Editing a nanobody against a DUF4440 protein

The target was a DUF4440 domain-containing protein from Alphaproteobacteria: MKRAFRSASLAALFTLCAASLPALASEQDWSADQQAIADLLSNGPMGIETDFEAWASEYHDDWTVWFAGQAEPRAKIPHMQLVRDYIDGGARVVSYEAEFADIAVLGDTALARFNATEALMEADGTPRTVRYAGTDYLVRVDGAWKVRATTVAFLPEDAEE

The starting binder was a nanobody, numbered here sequentially along its chain: QVKLEESGGGLVQAGGSLRLSCAASGRTSSVYAMGWFRQTPGKERELVAAIYLKTGYTHYADSVKGRFTISRDNAKSTVYLQMNSLKPEDTAVYYCAAYTYGPYIIYWGPGTQVTVSS

The two are predicted to dock like this:
């Protein structure tokens, strides 16, 4: 199981010494809003087996997701039902890592672009890795960021470079 | 792309049986599981049964356990749903589904109507 600590391995490392900036990541000059968005998105689907509703609440009621190549986006409720069915069928999310390419904030809206890797265990015991580029459009609702729309482009399974 | 074609739907009396078939064509090498969903007007599609093509592992909705059986013929890229002891509540459009990226990319057939009369 992993959290922002997996992705960020080392925020403390970034603040400890200017002369020792880690090779893994440079200290980002993220604003408070950029950091809040990065924290929101860093866990992805981790924990959906135990608290599905907490995960789903990160998404705006009118959220849609478009998987590149599909004819149209999928609405929140039908998508969440498909995810629920998948997990209830016995599949598990083993790990999630996101690497942000950028997070652009404009007032109460934002755009986050990232590469993600999901490690899954299928209900039949087969391990599977899903790799994709994701773009999230976010809005601030009552002081909290919510994902309003998502676009996903799956990467080839052999695109590990 | 994966193309799915269902057959075998129709009208049947309660207590009767139907057998649905779904043939997959196109880029089927990425399909690791197939299944059946059903939908009634005004409701979201719901999972009925799924089968993992390599291992044969199956999953059923509680409402159909013991009455429906999903099976596969990998040589024909085809899955079947044997529906026994049908009830009026089983009336729906049944959609074949093919899974290529977990719950994220699912290819759908055009659907076949199943109507169970009392």
């Amino acid at each position: 199981m992993k959290r922002a600590f997996r992705s960020a391995s080392l925020a403390a490392l970034f603040t400890l010494c200017a002369a020792s900036l880690p090779a893994l990541a440079s200290e980002q000059d993220w604003s408070a809003d950029q950091q809040a968005i990065a924290d929101l998105l860093s866990n992805g689907p981790m924990g959906i087996e135990t608290d599905f509703e907490a995960w789903a609440s990160e998404y705006h009621d009118d959220w849609t997701v478009w998987f590149a190549g599909q004819a149209e986006p999928r609405a929140k409720i039908p998508h969440m039902q498909l995810v629920r069915d998948y997990i209830d069928g016995g599949a598990r999310v083993v790990s999630y890592e996101a690497e942000f390419a950028d997070i652009a904030v404009l007032g109460d809206t934002a755009l986050a672009r990232f590469n993600a890797t999901e490690a899954l265990m299928e209900a039949d015991g087969t391990p599977r890795t899903v790799r994709y580029a994701g773009t999230d459009y976010l809005v601030r609702v009552d002081g909290a960021w919510k994902v309003r729309a998502t676009t996903v482009a799956f990467l080839p399974e052999d695109a590990e470079e | 792309q994966v193309k799915l074609e269902e057959s075998g739907g129709g009208l049947v009396q309660a207590g009767g049986s139907l057998r649905l078939s779904c043939a997959a064509s196109g880029r089927t090498s990425s399909v690791y599981a197939m299944g059946w969903f059903r939908q009634t007007p005004g409701k979201e599609r719901e999972l009925v049964a799924a089968i993992y093509l390599k291992t044969g592992y199956t999953h059923y909705a509680d409402s159909v356990k013991g009455r429906f059986t999903i099976s596969r013929d990998n040589a024909k890229s085809t899955v079947y749903l044997q529906m026994n002891s049908l009830k009026p509540e089983d009336t729906a459009v049944y959609y074949c589904a093919a899974y290529t990226y977990g719950p994220y990319i699912i290819y759908w057939g055009p659907g076949t109507q199943v109507t169970v009369s009392s």

The site spanned a helical stretch of the target carrying Leu82 and Tyr86, strands bearing Phe67, Glu122, Arg128 and Phe154, and nearby loops. The binder's CDR1 and CDR2 met the region around target Glu122, CDR3 reached both phenylalanines, and the framework lay against the helical stretch.

All structures and binding effects here were computed, and none was tested by experiment. Each round edited the template, meaning the best design so far, so edited positions always belong to the binder.

Round 1 made the CDR3 edit Tyr107Leu, and predicted affinity was far lower. The tyrosine had only grazed target Gln70, yet the variant had no reliable pose. The ring may have supported the binder's own loop.

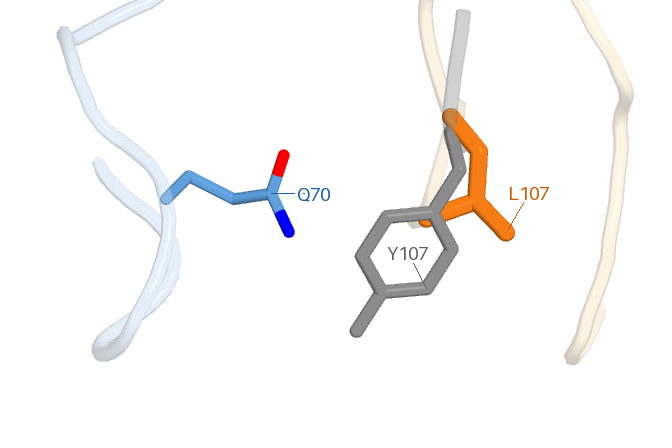
Tyr107Leu beside target Gln70, with the old side chain gray, the new one orange and target residues blue. Here and below, any dashes link polar atoms that lie close in one sampled model; only those that persist from model to model count as bonds in the text.

Round 2 combined Tyr57Gly in CDR2 with Thr100Arg and Pro103Phe in CDR3, giving much lower predicted affinity. Tyr57 had rested on target Ala123 and Asp124, Pro103 on target Leu82, Val83 and Tyr86, while Thr100 had no steady partner. No convincing complex emerged, perhaps because glycine removed packing or phenylalanine crowded the helix.

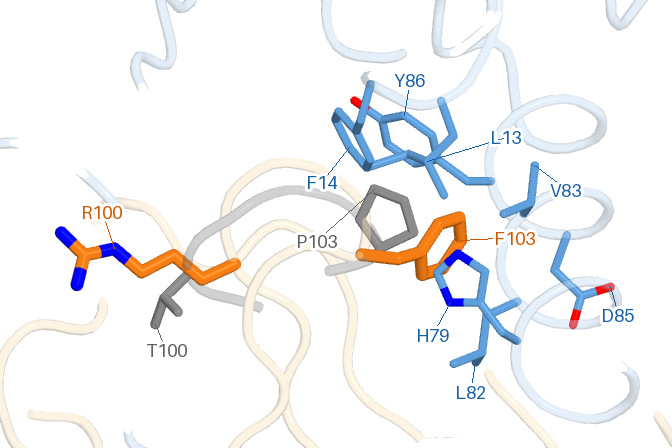
Pro103Phe and Thr100Arg, with target residues including Leu82, Val83 and Tyr86.

In round 3, Tyr32His in CDR1 joined Ile106Val and Tyr107Trp in CDR3, and predicted affinity was far higher. Tyr32 had hydrogen-bonded to target Glu122; histidine bonded instead to target Tyr86 and Arg128, plausibly suited by its shorter ring, which can donate and accept hydrogen bonds. Val106 gave up isoleucine's contact with target Leu82, and Trp107 still only brushed target Gln70. Credit could not be divided, and all three edits entered the template.

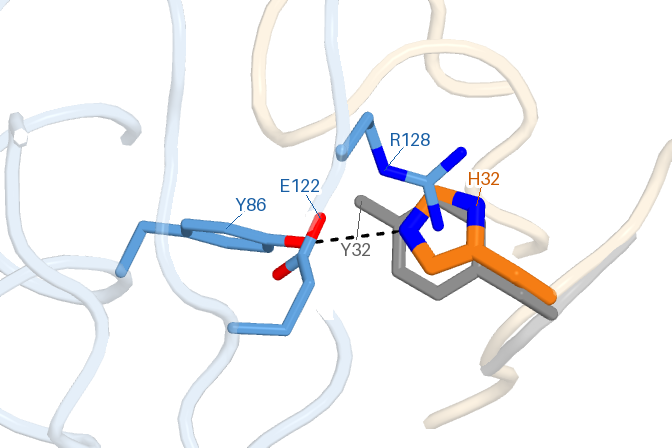
Tyr32His with target Tyr86, Glu122 and Arg128.

Round 4 rewrote the middle of CDR3 with Tyr101Phe, Gly102Ala and Pro103Val, leaving predicted affinity much lower. The pose shifted. Residue 101 moved from target Phe154 to Leu120 and Arg128, Ala102 met target Tyr86, and Val103 lay on target Leu82 and Val83. Binder His32 lost its hydrogen bonds. Replacing glycine and proline may have reshaped the loop.

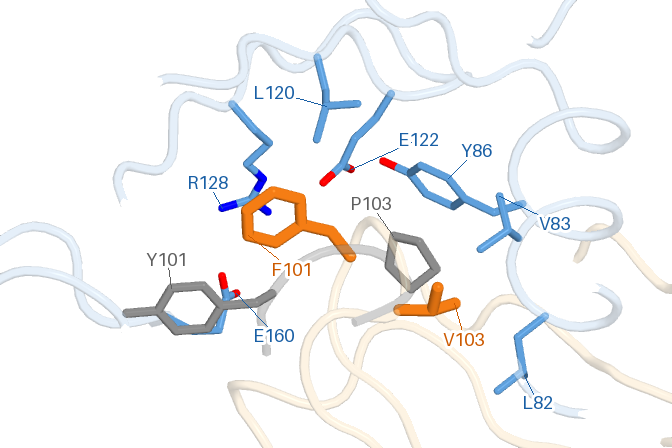
Pro103Val and Tyr101Phe, with target residues including Leu82, Val83, Leu120 and Arg128.

Round 5 brought Arg27Lys and His32Glu in CDR1 and Tyr52His in CDR2. Predicted affinity was far lower. Position 27 stayed out of contact, and Glu32 formed a salt bridge with target Arg128, but the binder moved. His52 kept none of tyrosine's hold on target Glu122, Ala123 and Asp124, and binder Thr55 let go of Asp124. The new charge pair apparently could not compensate.

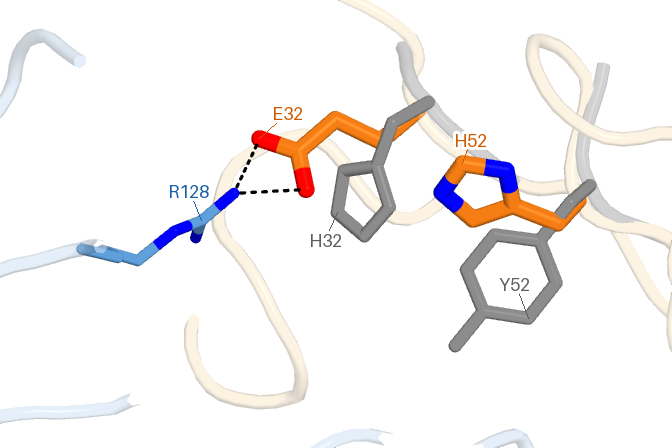
Tyr52His and His32Glu with target Arg128, the old binder laid onto the new pose.

Round 6, with Tyr101His, Gly102Lys and Pro103His, also had much lower predicted affinity. The old residues had leaned on target Phe154, Val83 and Tyr86, and the new ones yielded no dependable pose. Polar side chains may have suited those largely nonpolar surfaces poorly.

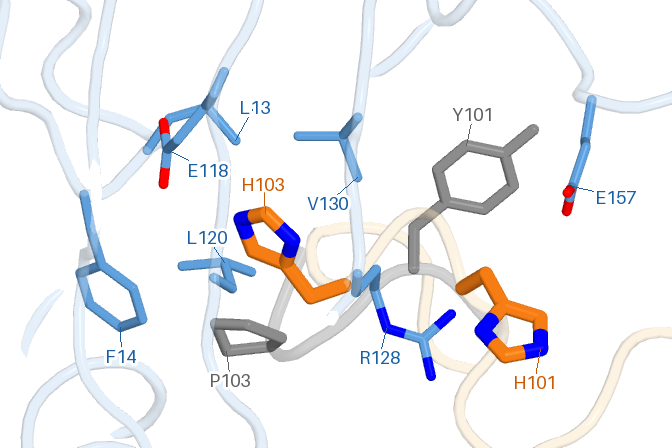
Pro103His and Tyr101His laid onto the earlier pose, with target residues including Leu120, Arg128 and Val130.

Round 7 paired Ser29Phe in CDR1 with the reversions Val106Ile and Trp107Tyr, and predicted affinity was lower. Position 29 remained free, Tyr107 grazed target Gln70, and Ile106 returned to target Leu82. Binder His32, though unedited, lost its bonds to target Tyr86 and Arg128, suggesting that they depended on the rest of the binder.

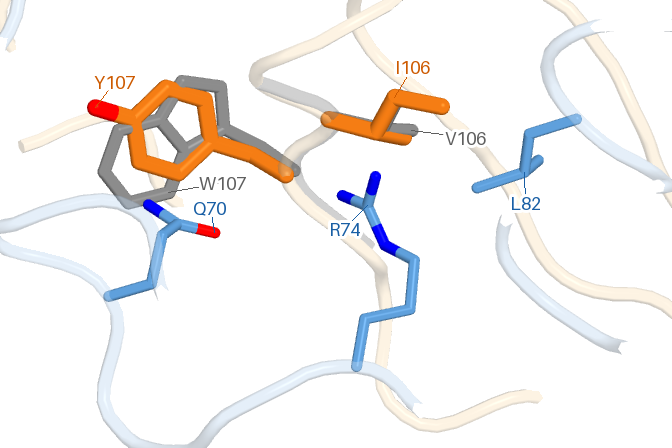
Val106Ile and Trp107Tyr with target Gln70, Arg74 and Leu82.

Tyr101Phe alone, in round 8, gave lower predicted affinity. The ring stayed on target Phe154, but binder His32 and Tyr99 lost contact with target Tyr86, and binder Pro103 with target Val83. A polar tip at 101 may have helped seat the loop.

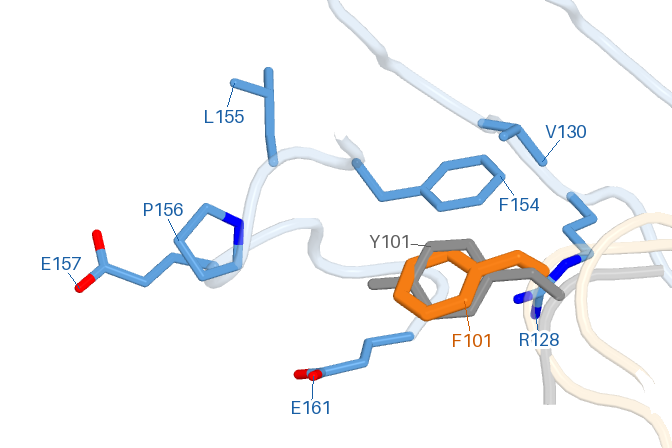
Tyr101Phe, with target residues including Val130, Phe154 and Glu157.

Round 9 tried His32Tyr, Tyr52His and Thr100Glu, for which predicted affinity was far lower. The binder could not be placed with confidence. Thr100 had lacked a partner, whereas His32 and Tyr52 had bonded to target Arg128 and Glu122 respectively, making their replacement the likelier cause.

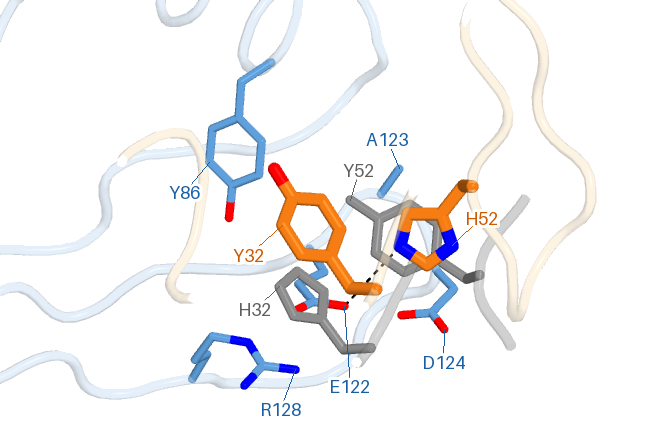
Tyr52His and His32Tyr with target Tyr86, Glu122, Ala123, Asp124 and Arg128.

With Tyr52Ser, Tyr57Ile and the CDR3 edit Ile105Phe in round 10, predicted affinity was much lower and the pose uncertain. Both CDR2 rings that had covered target Ala123 and Asp124 were gone. Phenylalanine may also have been too bulky for isoleucine's place against target Phe67, Gln70 and Phe154.

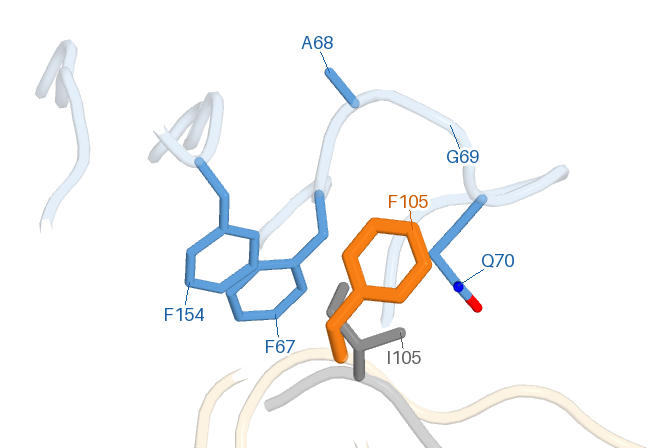
Ile105Phe, with target residues including Phe67, Gln70 and Phe154.

Round 11 introduced Thr55Asn in CDR2, with Gly102Lys and Val106Leu. Far lower predicted affinity followed, without a trustworthy pose. Thr55 had hydrogen-bonded to target Asp124, while the other two had made only glancing contacts. Losing that bond or glycine's backbone freedom could have been responsible.

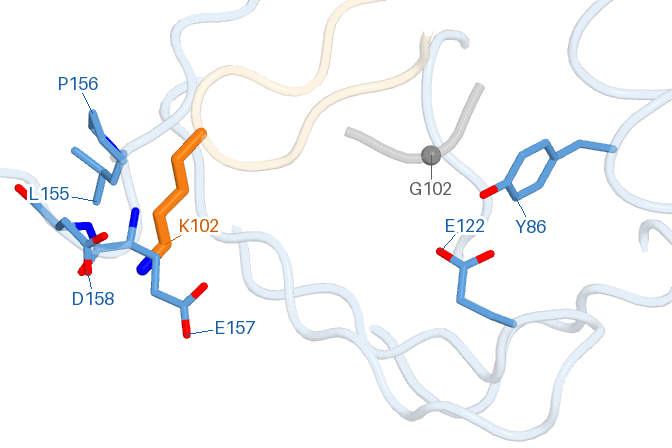
Gly102Lys laid onto the earlier pose, with target residues including Tyr86, Glu122 and Glu157.

Round 12 combined Tyr52Met, Gly102Lys and Pro103Val, and predicted affinity was much lower. In a shifted pose, Lys102 formed a salt bridge with target Glu118, and Val103 lay along the helix. Met52, however, left target Glu122 for Asp85 and Tyr86, and binder His32 lost its hydrogen bonds. The new contacts seemed a poor exchange for the old arrangement.

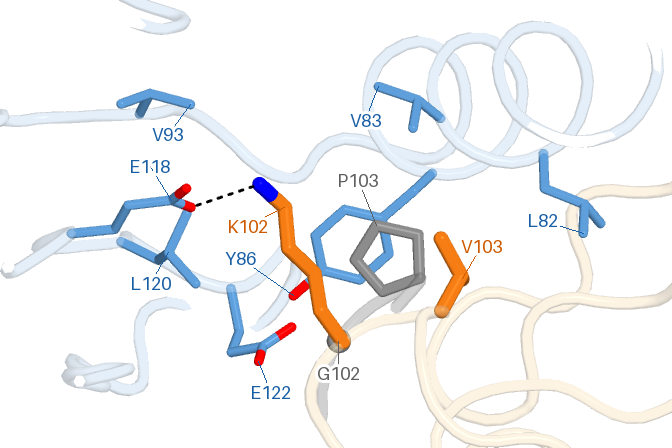
Pro103Val and Gly102Lys, with target residues including Leu82, Val83, Tyr86 and Glu118.

The lone CDR3 edit Tyr104Thr, in round 13, left predicted affinity far lower. Tyrosine had nestled against target Phe67 and Phe154, bonding to target Glu118 through its hydroxyl and to target Arg74 through its backbone. Threonine gave no credible pose, probably being too small to fill that aromatic space.

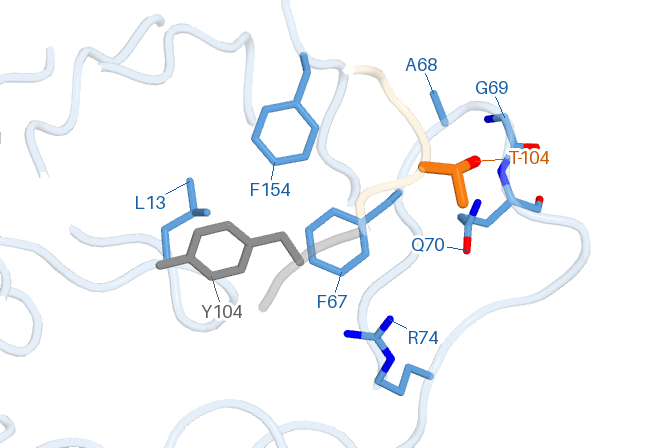
Tyr104Thr laid onto the earlier pose, with target residues including Phe67, Arg74 and Phe154.

Round 14 put Ala33Ile in CDR1 and Tyr99Phe and Tyr101Arg in CDR3. Predicted affinity was higher. Ile33 reached target Tyr86, which alanine had not, while residue 99 moved from Tyr86 to target Leu82. Arg101 kept the contact with target Phe154, added Val130 and Glu157, and hydrogen-bonded to the backbone of target Leu155. Its long stem and charged tip plausibly suited a nonpolar patch with an acidic edge. Binder His32 lost its bond to target Tyr86, so that bond appeared dispensable. The three edits were carried forward together.

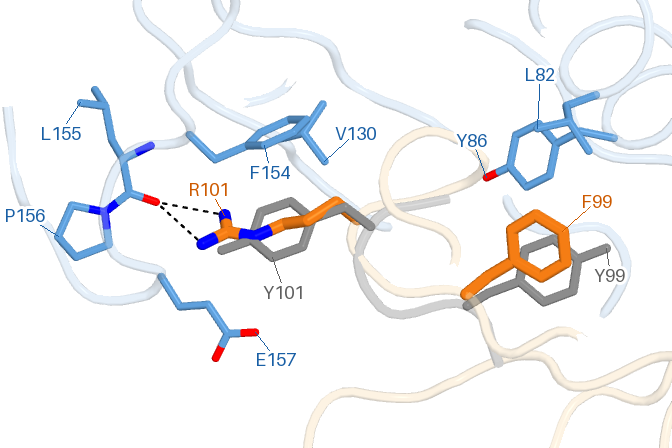
Tyr101Arg and Tyr99Phe, with target residues including Leu82, Tyr86, Phe154, Leu155 and Glu157.

Round 15 made only Thr100Glu, and predicted affinity was higher. Neither side chain touched the target steadily, so the contacts did not explain the gain. The template took up Glu100.

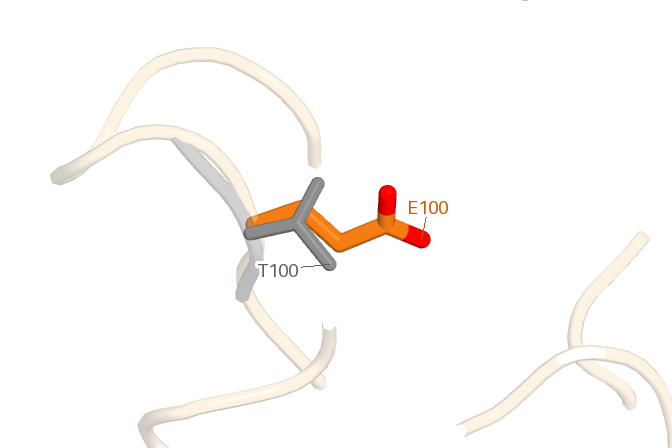
Thr100Glu, with no target residue close enough to be drawn.

For Tyr104Phe in round 16, predicted affinity was about the same. Phenylalanine lost tyrosine's contacts with target His79 and Glu118, including the hydroxyl's bond, but kept target Phe67 and Phe154 and the backbone bond to target Arg74. Set beside threonine, this suggested that the ring mattered more than the hydroxyl. The template kept tyrosine.

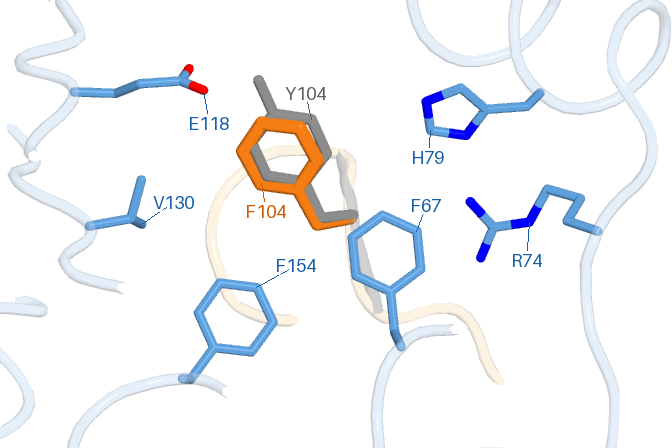
Tyr104Phe, with target residues including Phe67, His79, Glu118 and Phe154.

Round 17 applied Tyr57Asp, Gly102Ile and Tyr104Asp, with much lower predicted affinity as the result. Asp57 lost tyrosine's bond to the backbone of target Gly89 and sat near target Asp124, where like charges probably repelled. Ile102 took up contact with target Tyr86 as binder Ile33 lost it. Asp104 still touched the target's two phenylalanines, but offered them a charge in place of a ring.

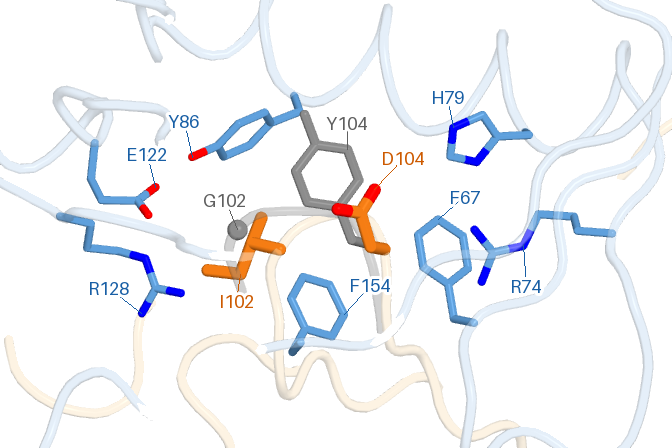
Tyr104Asp and Gly102Ile, with target residues including Phe67, Tyr86 and Phe154.

In round 18, His32Gln, Phe99Tyr and Tyr104Phe gave far lower predicted affinity. Gln32 preserved the bond to target Arg128, but Tyr99 only skimmed target Leu82, and binder Ile33 and Arg101 slipped off target Tyr86 and Val130 respectively. Phe104 again lost the bond to target Glu118. Since that edit alone had been neutral, the other two, or the combination, were probably responsible.

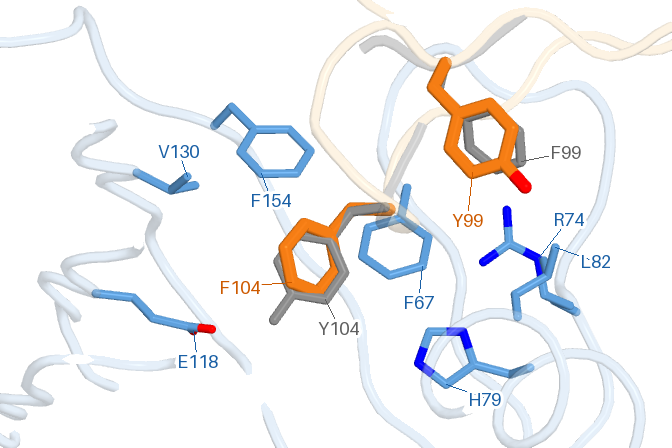
Tyr104Phe and Phe99Tyr, with target residues including Phe67, Leu82, Glu118 and Phe154.

The best design was the template from round 15, with a confidently modeled interface and far higher predicted affinity than the start. It carried Tyr32His, Ala33Ile, Tyr99Phe, Thr100Glu, Tyr101Arg, Ile106Val and Tyr107Trp: QVKLEESGGGLVQAGGSLRLSCAASGRTSSVHIMGWFRQTPGKERELVAAIYLKTGYTHYADSVKGRFTISRDNAKSTVYLQMNSLKPEDTAVYYCAAFERGPYIVWWGPGTQVTVSS

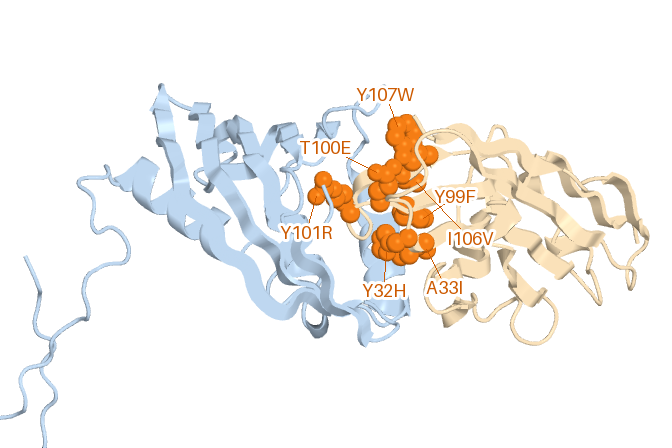
The whole final complex, with the target pale blue, the binder pale orange and side chains that differ from the start as orange spheres.

For this target, the predictions favored an aromatic ring at binder position 104 against target Phe67 and Phe154, with Ile105 alongside. They favored a long side chain with a polar tip at 101, where arginine ultimately formed a salt bridge with target Glu157. The preferred designs placed nonpolar Ile33 and Phe99 on target Tyr86 and Leu82, His32 on target Arg128, and Tyr52, Thr55 and Tyr57 on target residues 122 to 124, although these positions were only ever edited in groups. Away from close contact, an aromatic residue at 107 and glutamate at 100 were also favored.

The predictions argued against small or acidic residues at 104 and, less certainly, against an acid facing target Asp124. Every variant that replaced binder Tyr52, Gly102 or Pro103 had far lower predicted affinity, though always alongside other edits. Even a new salt bridge did not rescue a design in which the binder had shifted off its established contacts.